# Minibinder variants against a Myxococcales DUF4019 protein

The target is a DUF4019 domain-containing protein from a Myxococcales bacterium.

Target sequence: MGSPSKLSPWSLCLILACSSCSASPPRHHPADAAAREWLALLDARRYGETWTEGSEQLRLGVSQEGWARALKGVHAESGAFEHRELHAIREMNRVRNLLEPGEFVIVQYESQYQKLPGVETLVLHHEGDAWRVSGYRVEPKMPWD

Starting binder sequence: QKKEEEEEIEEVKKMVEEEVEEFKKKWEKDVKNPDALAYFAFLLIWREIREKIAKDPNLSPEQKKRHIKRAYDFLKELFDEFFEQ

Structure prediction before any mutation:
């Protein structure tokens, strides 16, 4: 009474295929993982470290003290972070207004902060063996209707 | 009239551009590359614009509503264009 069909490799494949039938975001991109590690510092209010762990372009573009003050101001307006979902990943060779040519990825999240729903946009630059954040912004989602 | 609407749109664009330039000036000592503002300043500039419109005694409630939407849309257009090239 033990059916051999219960042990078939096809049964395992069907189970996995059903689990992955939903429309999923793209499989892991190294820039998404790097963005999330950097965002963990931001969410913990470790603003100085977000600058230290940023790209050389970020660190040359703005002082650590100015950067930290800016993000503190952003969080005063937005309130505390609650959750985010990956919205989009877009690979680019060049981002407008950046002087250095190179490999860039733009990562966007739909995010909820205590005071507003928002969209977070990160620009990451490939430096050596790592993806590092060159830019971060949050835009409030507006209820136009 | 359509000409009056166009004047409102241009007035809002000028206000937004002025607020961005004022923000650049205030942050000049910390921001060594002004393009870095595109990376963090949106919500901060938006707060200033929103408050300025809300407090304007010369605007009716309906005018404030139009100005808010136009200012947001234009500010977002400025920041989004940074990433589209």
């Amino acid at each position: 009474m033990g059916s051999p069909s219960k042990l078939s490799p096809w049964s395992l494949c069907l189970i996995l295929a059903c689990s992955s039938c939903s429309a999923s975001p793209p499989r892991h991109h190294p820039a998404d993982a790097a963005a999330r590690e950097w965002l963990a510092l931001l969410d913990a209010r470790r603003y100085g470290e977000t600058w230290t762990e940023g790209s050389e372009q970020l660190r040359l573009g703005v002082s650590q003290e100015g950067w930290a003050r800016a993000l503190k101001g952003v969080h005063a307006e937005s309130g505390a972070f609650e959750h985010r979902e990956l919205h989009a990943i877009r690979e680019m060779n060049r981002v407008r207004n950046l002087l250095e040519p190179g490999e860039f990825v733009i990562v966007q999240y739909e995010s909820q902060y205590q005071k507003l729903p928002g969209v977070e946009t990160l620009v990451l630059h490939h430096e050596g063996d790592a993806w590092r954040v060159s830019g971060y912004r949050v835009e409030p989602k507006m209820p136009w209707d | 009239q359509k000409k009056e609407e166009e004047e409102e749109i241009e007035e809002v664009k000028k206000m937004v551009e002025e607020e961005v330039e004022e923000f650049k000036k205030k942050w000049e000592k910390d921001v060594k590359n002004p393009d870095a503002l595109a990376y963090f300043a949106f919500l901060l500039i938006w707060r200033e614009i929103r408050e300025k419109i809300a407090k304007d005694p010369n605007l009716s409630p309906e005018q404030k509503k139009r100005h808010i939407k136009r200012a947001y849309d234009f500010l977002k257009e400025l920041f989004d264009e940074f990433f589209e090239q």

All structures and outcomes here are computed predictions, and none is an experimental measurement.

## Variant 1

Mutating the binder's Asn33 to Thr, Leu44 to Met, Phe79 to Glu and Phe82 to Pro gives a variant that ranks lower than the start. Leu44 lies against target Ala70, Gly73 and Val74, whereas Met reaches only Ala70. Thr33 loses a backbone hydrogen bond to target Gly61, Glu79 loses packing against target Arg137, and Pro82 leaves target Asn97. Thinner packing is a plausible cause, and proline may also strain the third helix.

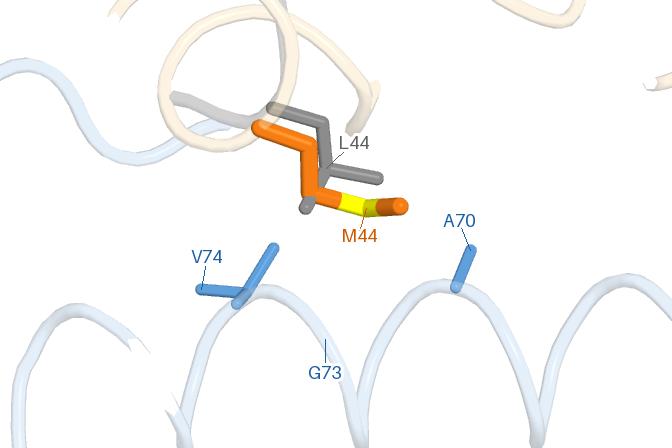
Leu44 to Met beside target Ala70, Gly73 and Val74, with the old side chain gray, the new one orange and target residues blue. These views use one predicted model apiece and draw its polar contacts as dashes; the text goes by what most predictions agree on, which may be fewer bonds.

## Variant 2

With Arg47 to Lys and Phe83 to Ile, the design ranks higher and becomes the running best. Lys47 rests against target Glu77, as Arg did. Ile83 retains target Ile106 but gives up Thr121, Val123 and Arg137, while binder Ala36 gains contact with target Gly61. These contacts do not readily explain the improvement.

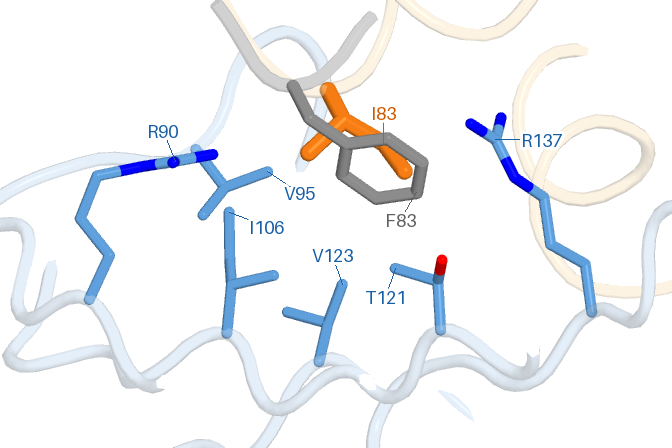
Phe83 to Ile near target Ile106, Thr121, Val123 and Arg137.

## Variant 3

Ala36 to Ile, Leu43 to Ile, Tyr72 to Asp and Asp80 to His together rank lower. Ile36 touches more of the target and Ile43 keeps the same neighbors, so suspicion falls on the third helix. Asp72 loses the ring's contacts with target Pro140 and Met142 and brings negative charge near target Asp145. His80 forfeits the salt bridge to target Arg137.

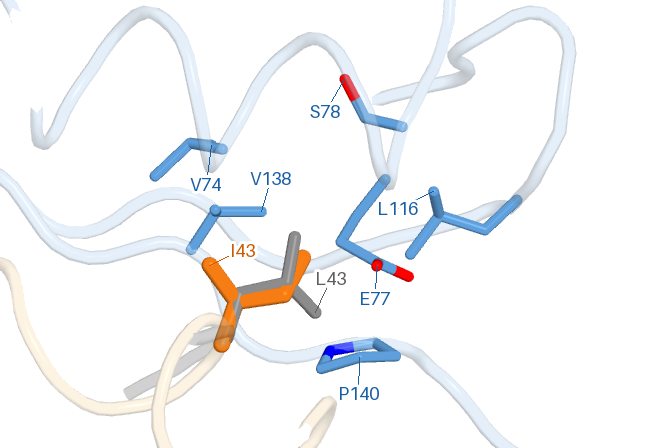
Leu43 to Ile among target Val74, Glu77, Val138 and Pro140.

## Variant 4

Asp35 to Glu with Tyr39 to Met leaves the ranking about unchanged, and neither is kept. Glu35 still meets target Asn97. Met39 trades target Val123 for Leu58 while preserving the backbone hydrogen bond to target Tyr136, which suggests that this second-helix position does not require a ring.

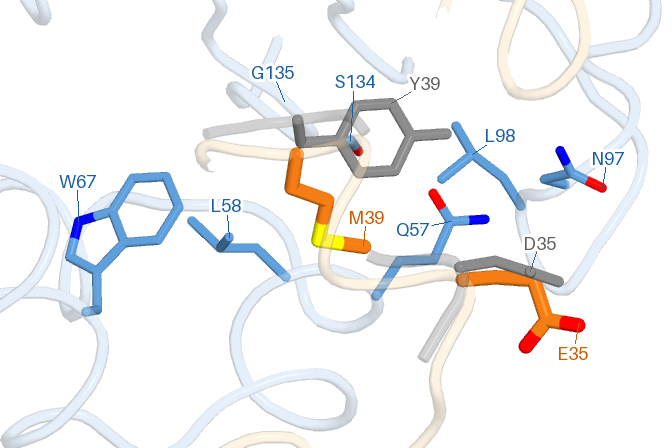
Tyr39 to Met and Asp35 to Glu, with target Leu58, Asn97 and Gly135.

## Variant 5

This variant carries Gln1 to Met, Ala54 to Glu, Phe82 to Tyr and Ile83 to Phe, and ranks about level with the running best. Binder positions 1 and 54 make no lasting target contact, and Tyr82 stays against target Asn97. Phe83 recovers target Thr121, Val123 and Arg137 without a net benefit, so broader coverage here seems to matter little.

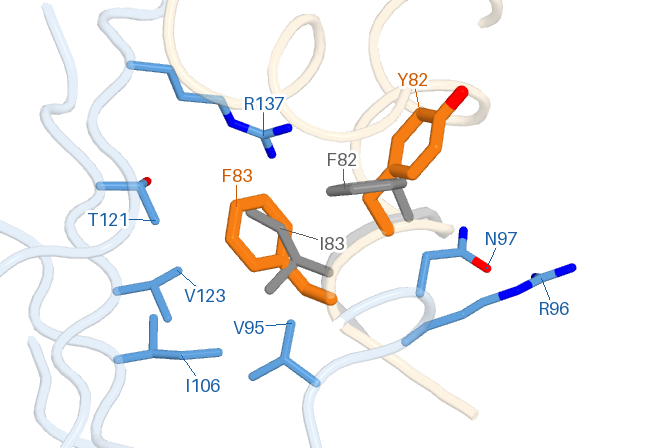
Ile83 to Phe and Phe82 to Tyr, with target Asn97, Ile106, Thr121 and Val123.

## Variant 6

Combining Phe40 to Met, Ile68 to Leu, Tyr72 to Lys and Phe82 to Tyr makes no clear difference. Lys72 forms salt bridges with target Glu139 and Asp145, a sensible match for this acidic stretch, but loses target Trp144, which Leu68 only grazes. Met40 adds target Leu71 and drops the backbone hydrogen bond to target Tyr136. The gains and losses may cancel.

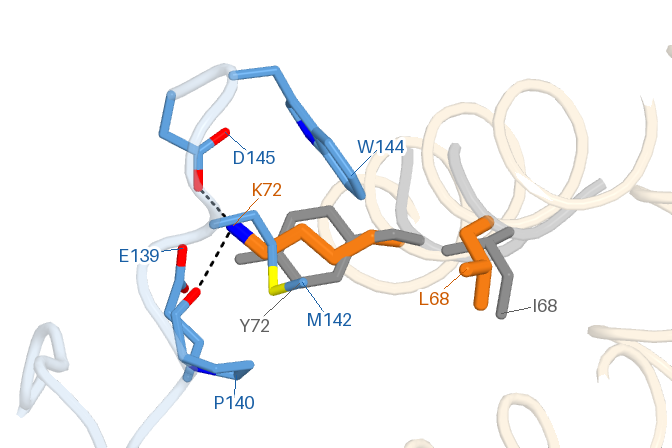
Tyr72 to Lys and Ile68 to Leu near target Glu139, Pro140, Trp144 and Asp145.

## Variant 7

The ranking holds roughly steady with Asp73 to Ser and Glu84 to Leu. Both binder positions are peripheral: Ser73 loses a faint contact with target Trp144, and Leu84 merely brushes target Arg90, Met92 and Ile106.

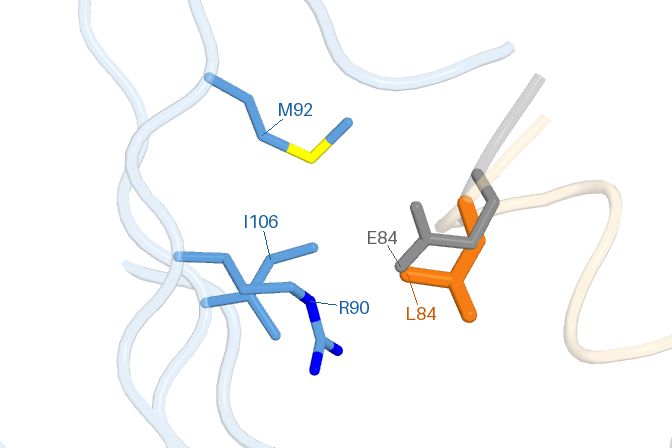
Glu84 to Leu beside target Arg90, Met92 and Ile106.

## Variant 8

Asp35 to Asn and Lys47 to Gln produce a lower-ranking design. Asn35 adds a hydrogen bond to the backbone of target Asn97. Gln47 still touches target Glu77 but is neutral, and binder Arg50 loses its salt bridge to that glutamate. Weaker charge pairing could account for the drop.

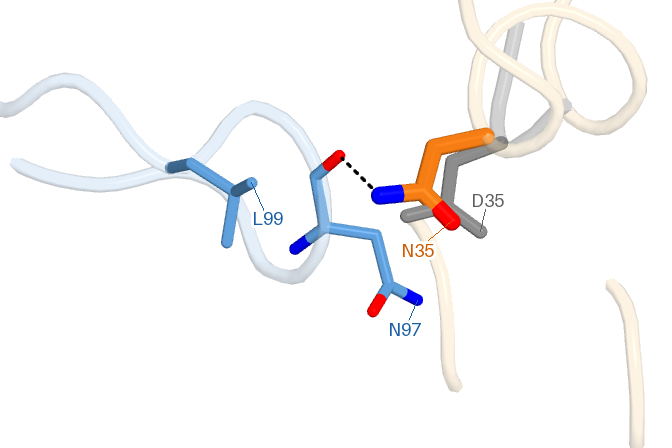
Asp35 to Asn near target Asn97 and Leu99, with the old binder laid onto the new pose.

## Variant 9

Leu43 to Asn plus Gln85 to Arg ranks about the same. Asn43 gives up target Glu77 and Pro140 but hydrogen-bonds to the backbone of target Val138, perhaps offsetting the cost of a polar group in mostly nonpolar surroundings. Arg85, at the binder's tip, skims target Arg94 and Arg96.

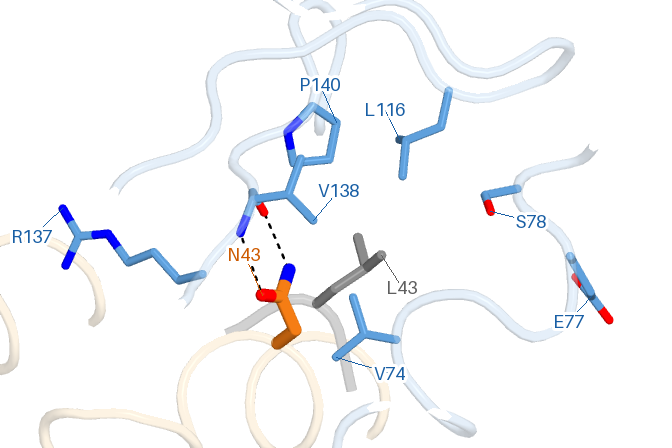
Leu43 to Asn among target Val74, Glu77, Val138 and Pro140.

## Variant 10

After Asp30 to Asn, Asn33 to His, Tyr39 to Phe and Arg50 to Glu, the design ranks far lower. No reliable pose is predicted, so only the old contacts offer clues. Binder Asp30 pairs with target Arg69, and binder Arg50 with target Glu77. Neutralizing one charge and reversing the other may undo both anchors, though neither mutation is tested alone.

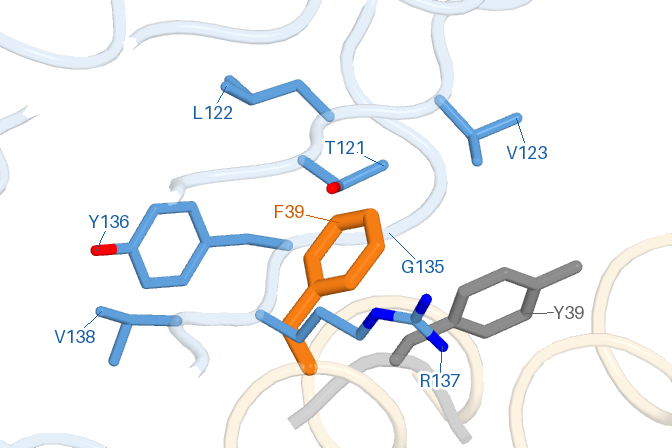
Tyr39 to Phe near target Val123, Gly135 and Tyr136, with the variant laid onto the earlier design's pose.

## Variant 11

Tyr39 to Met, Phe40 to Leu, Leu43 to Phe and Glu84 to Phe rank higher as a set, and all four enter the running best. The pose shifts. Met39 lies along the target strands at Thr121, Val123 and Gly135 through Arg137. Leu40 keeps target Trp67 and Ala70 and adds Leu71 and Val74. Phe43 reaches target Leu116, and Phe84 settles against target Ile106.

Flexible side chains at 39 and 40 with a ring at 43 may fill this hydrophobic surface better. The credit is shared, since Met39 brings no net gain in variant 4.

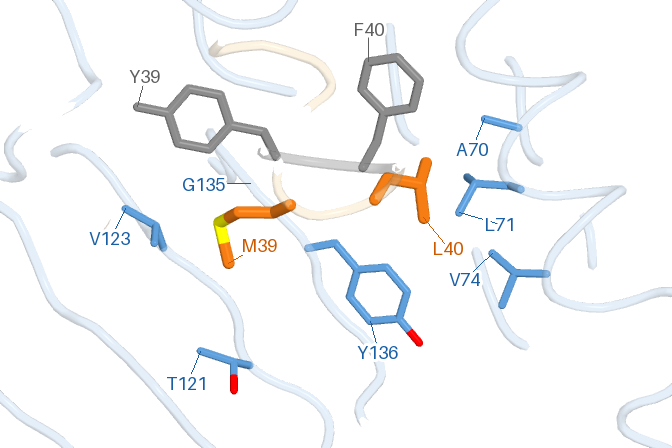
Tyr39 to Met and Phe40 to Leu near target Leu71, Val74, Val123 and Tyr136, with the old binder laid onto the new pose.

## Variant 12

Changing Met39 to Val and Phe43 to Arg sends the ranking far lower. The pose moves, and the short Val39 retains only target Gly135. Arg43 hydrogen-bonds to the backbone of target Val74 but loses target Leu116 and Pro140. Reduced packing and a charge in a nonpolar site probably both hurt.

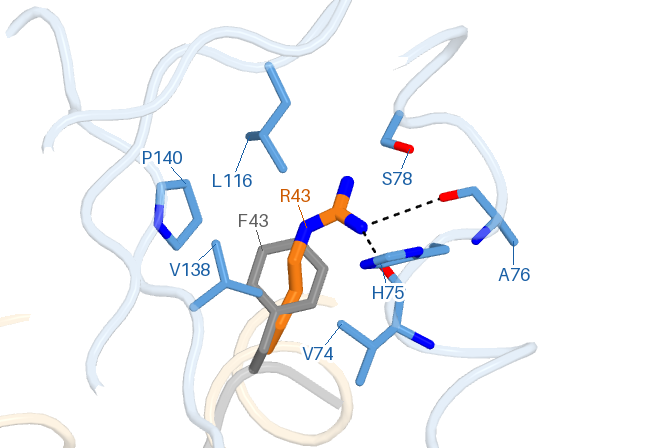
Phe43 to Arg among target Val74, Leu116, Val138 and Pro140.

## Variant 13

Two binder charge reversals, Glu77 to Arg and Glu81 to Lys, barely alter the ranking. Arg77 loses a contact with target Leu7, and Lys81 only grazes target Arg96. Neither position has a salt bridge to lose, which may explain the tolerance.

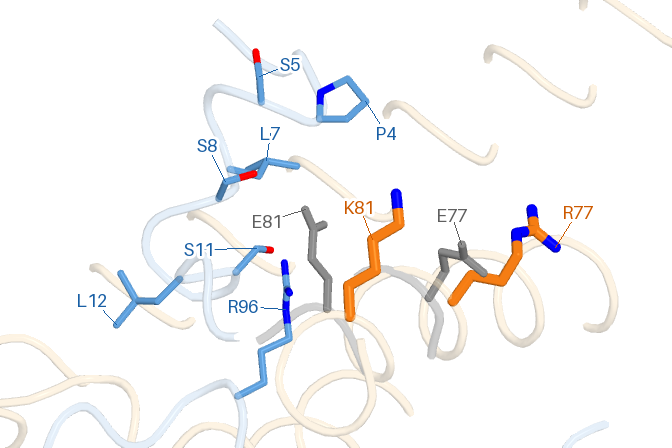
Glu81 to Lys and Glu77 to Arg, with target Leu7 and Arg96.

## Variant 14

The variant with Asp35 to Glu, Ala36 to Asn, Tyr72 to Phe and Lys76 to Glu ranks far lower. Glu76 replaces a salt bridge to target Glu139 with likely repulsion. Asn36 exchanges snug contact with target Leu58, Gly61 and Val62 for a hydrogen bond to the backbone of target Gln57. Glu35 drifts off target Asn97, while Phe72 stays on target Pro140. The charge reversal and the polar residue at 36 are the likeliest causes.

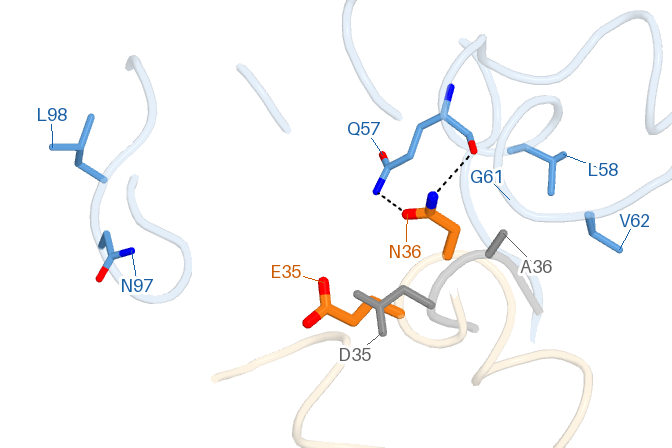
Ala36 to Asn and Asp35 to Glu near target Gln57, Leu58, Gly61 and Asn97.

## Variant 15

Arg50 to Ala with Phe79 to Asp also ranks far lower. The binder adopts a different pose, with neither new residue in steady contact. Arg50 in the running best hydrogen-bonds to the backbone of target Asp145, whereas Phe79 hardly meets target Arg137. This points to Arg50, although aspartate could also destabilize the third helix.

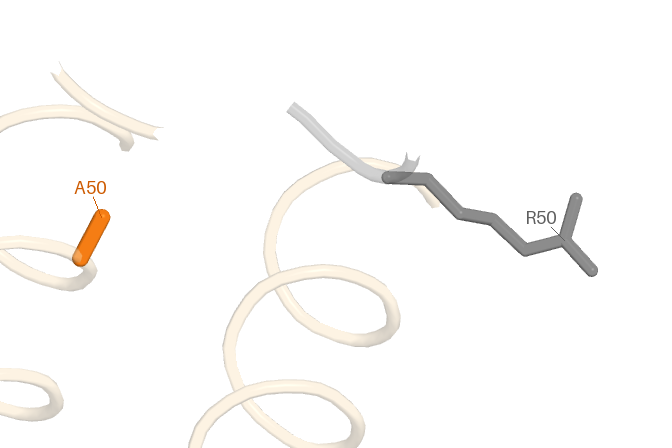
Arg50 to Ala, with the old binder laid onto the new pose and no target residue close enough to draw.

## Variant 16

With Phe82 to Trp and Gln85 to Ile, the design ranks lower. Ile85 keeps the contact with target Arg96. Trp82 loses both close packing and a backbone hydrogen bond with target Asn97, so the larger ring may fit this loop poorly.

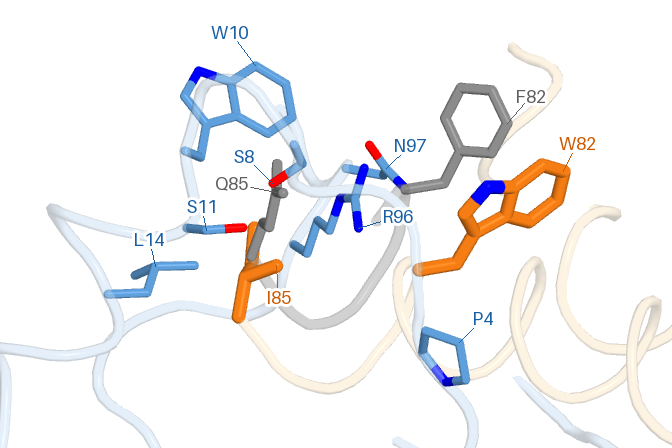
Gln85 to Ile and Phe82 to Trp beside target Arg96 and Asn97.

## Variant 17

Asn33 to Thr and Asp35 to Glu rank higher, and both are kept. Thr33 rests against target Gly61 in place of a backbone hydrogen bond, and the longer Glu35 reaches target Leu98 as well as Asn97. Binder Ala38 gains a hydrogen bond involving backbone with target Arg137. Both mutations appear earlier in variants that do not improve, so the benefit probably depends on their pairing or on the repacked second helix.

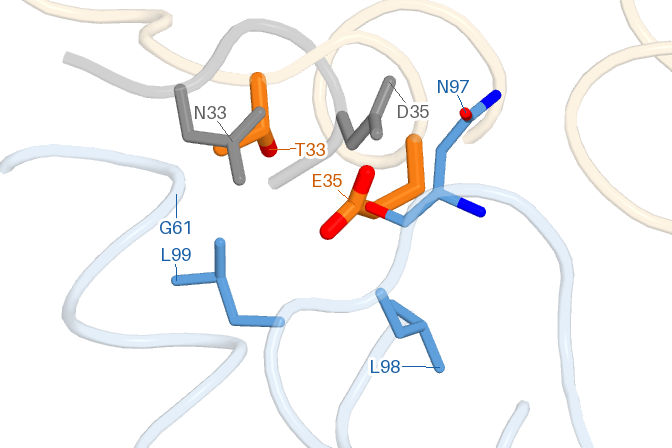
Asp35 to Glu and Asn33 to Thr near target Gly61, Asn97 and Leu98.

## The best design

Variant 17, which also carries the mutations of variants 2 and 11, is the best overall. It ranks far higher than the start, and its interface is predicted with confidence.

Final binder sequence: QKKEEEEEIEEVKKMVEEEVEEFKKKWEKDVKTPEALAMLAFFLIWKEIREKIAKDPNLSPEQKKRHIKRAYDFLKELFDEFIFQ

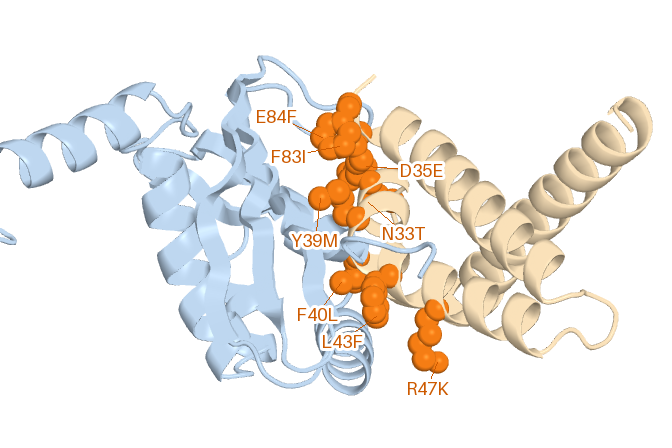
The final complex, with the target pale blue, the binder pale orange and side chains that differ from the start as orange spheres.

## What this target wants

The predictions favor a hydrophobic center on the binder's second helix. Flexible Met39 follows the target strand from Gly135 to Arg137, aliphatic Leu40 meets target Trp67 and Leu71, and aromatic Phe43 sits among target Val74, Leu116, Val138 and Pro140. Binder Trp27 and Leu44 cover the helix around target Ala70, and Phe84 adds a patch on target Ile106. Beside the center, Thr33 and Glu35 suit the target's Gly61 and Asn97 to Leu98.

Around the rim, the predictions favor complementary charges: binder Asp30 with target Arg69, Lys47 with target Glu77, Lys76 with target Glu139, and Asp80 with target Arg137. Binder Arg50 supplies hydrogen bonds to the backbone at the target's C-terminus.

They disfavor removing or reversing those charges, a short residue at 39 paired with a charged one at 43, Asn at 36, Asp at 72, and Pro or Trp at 82. Because the mutations come in groups, each of these preferences remains an inference.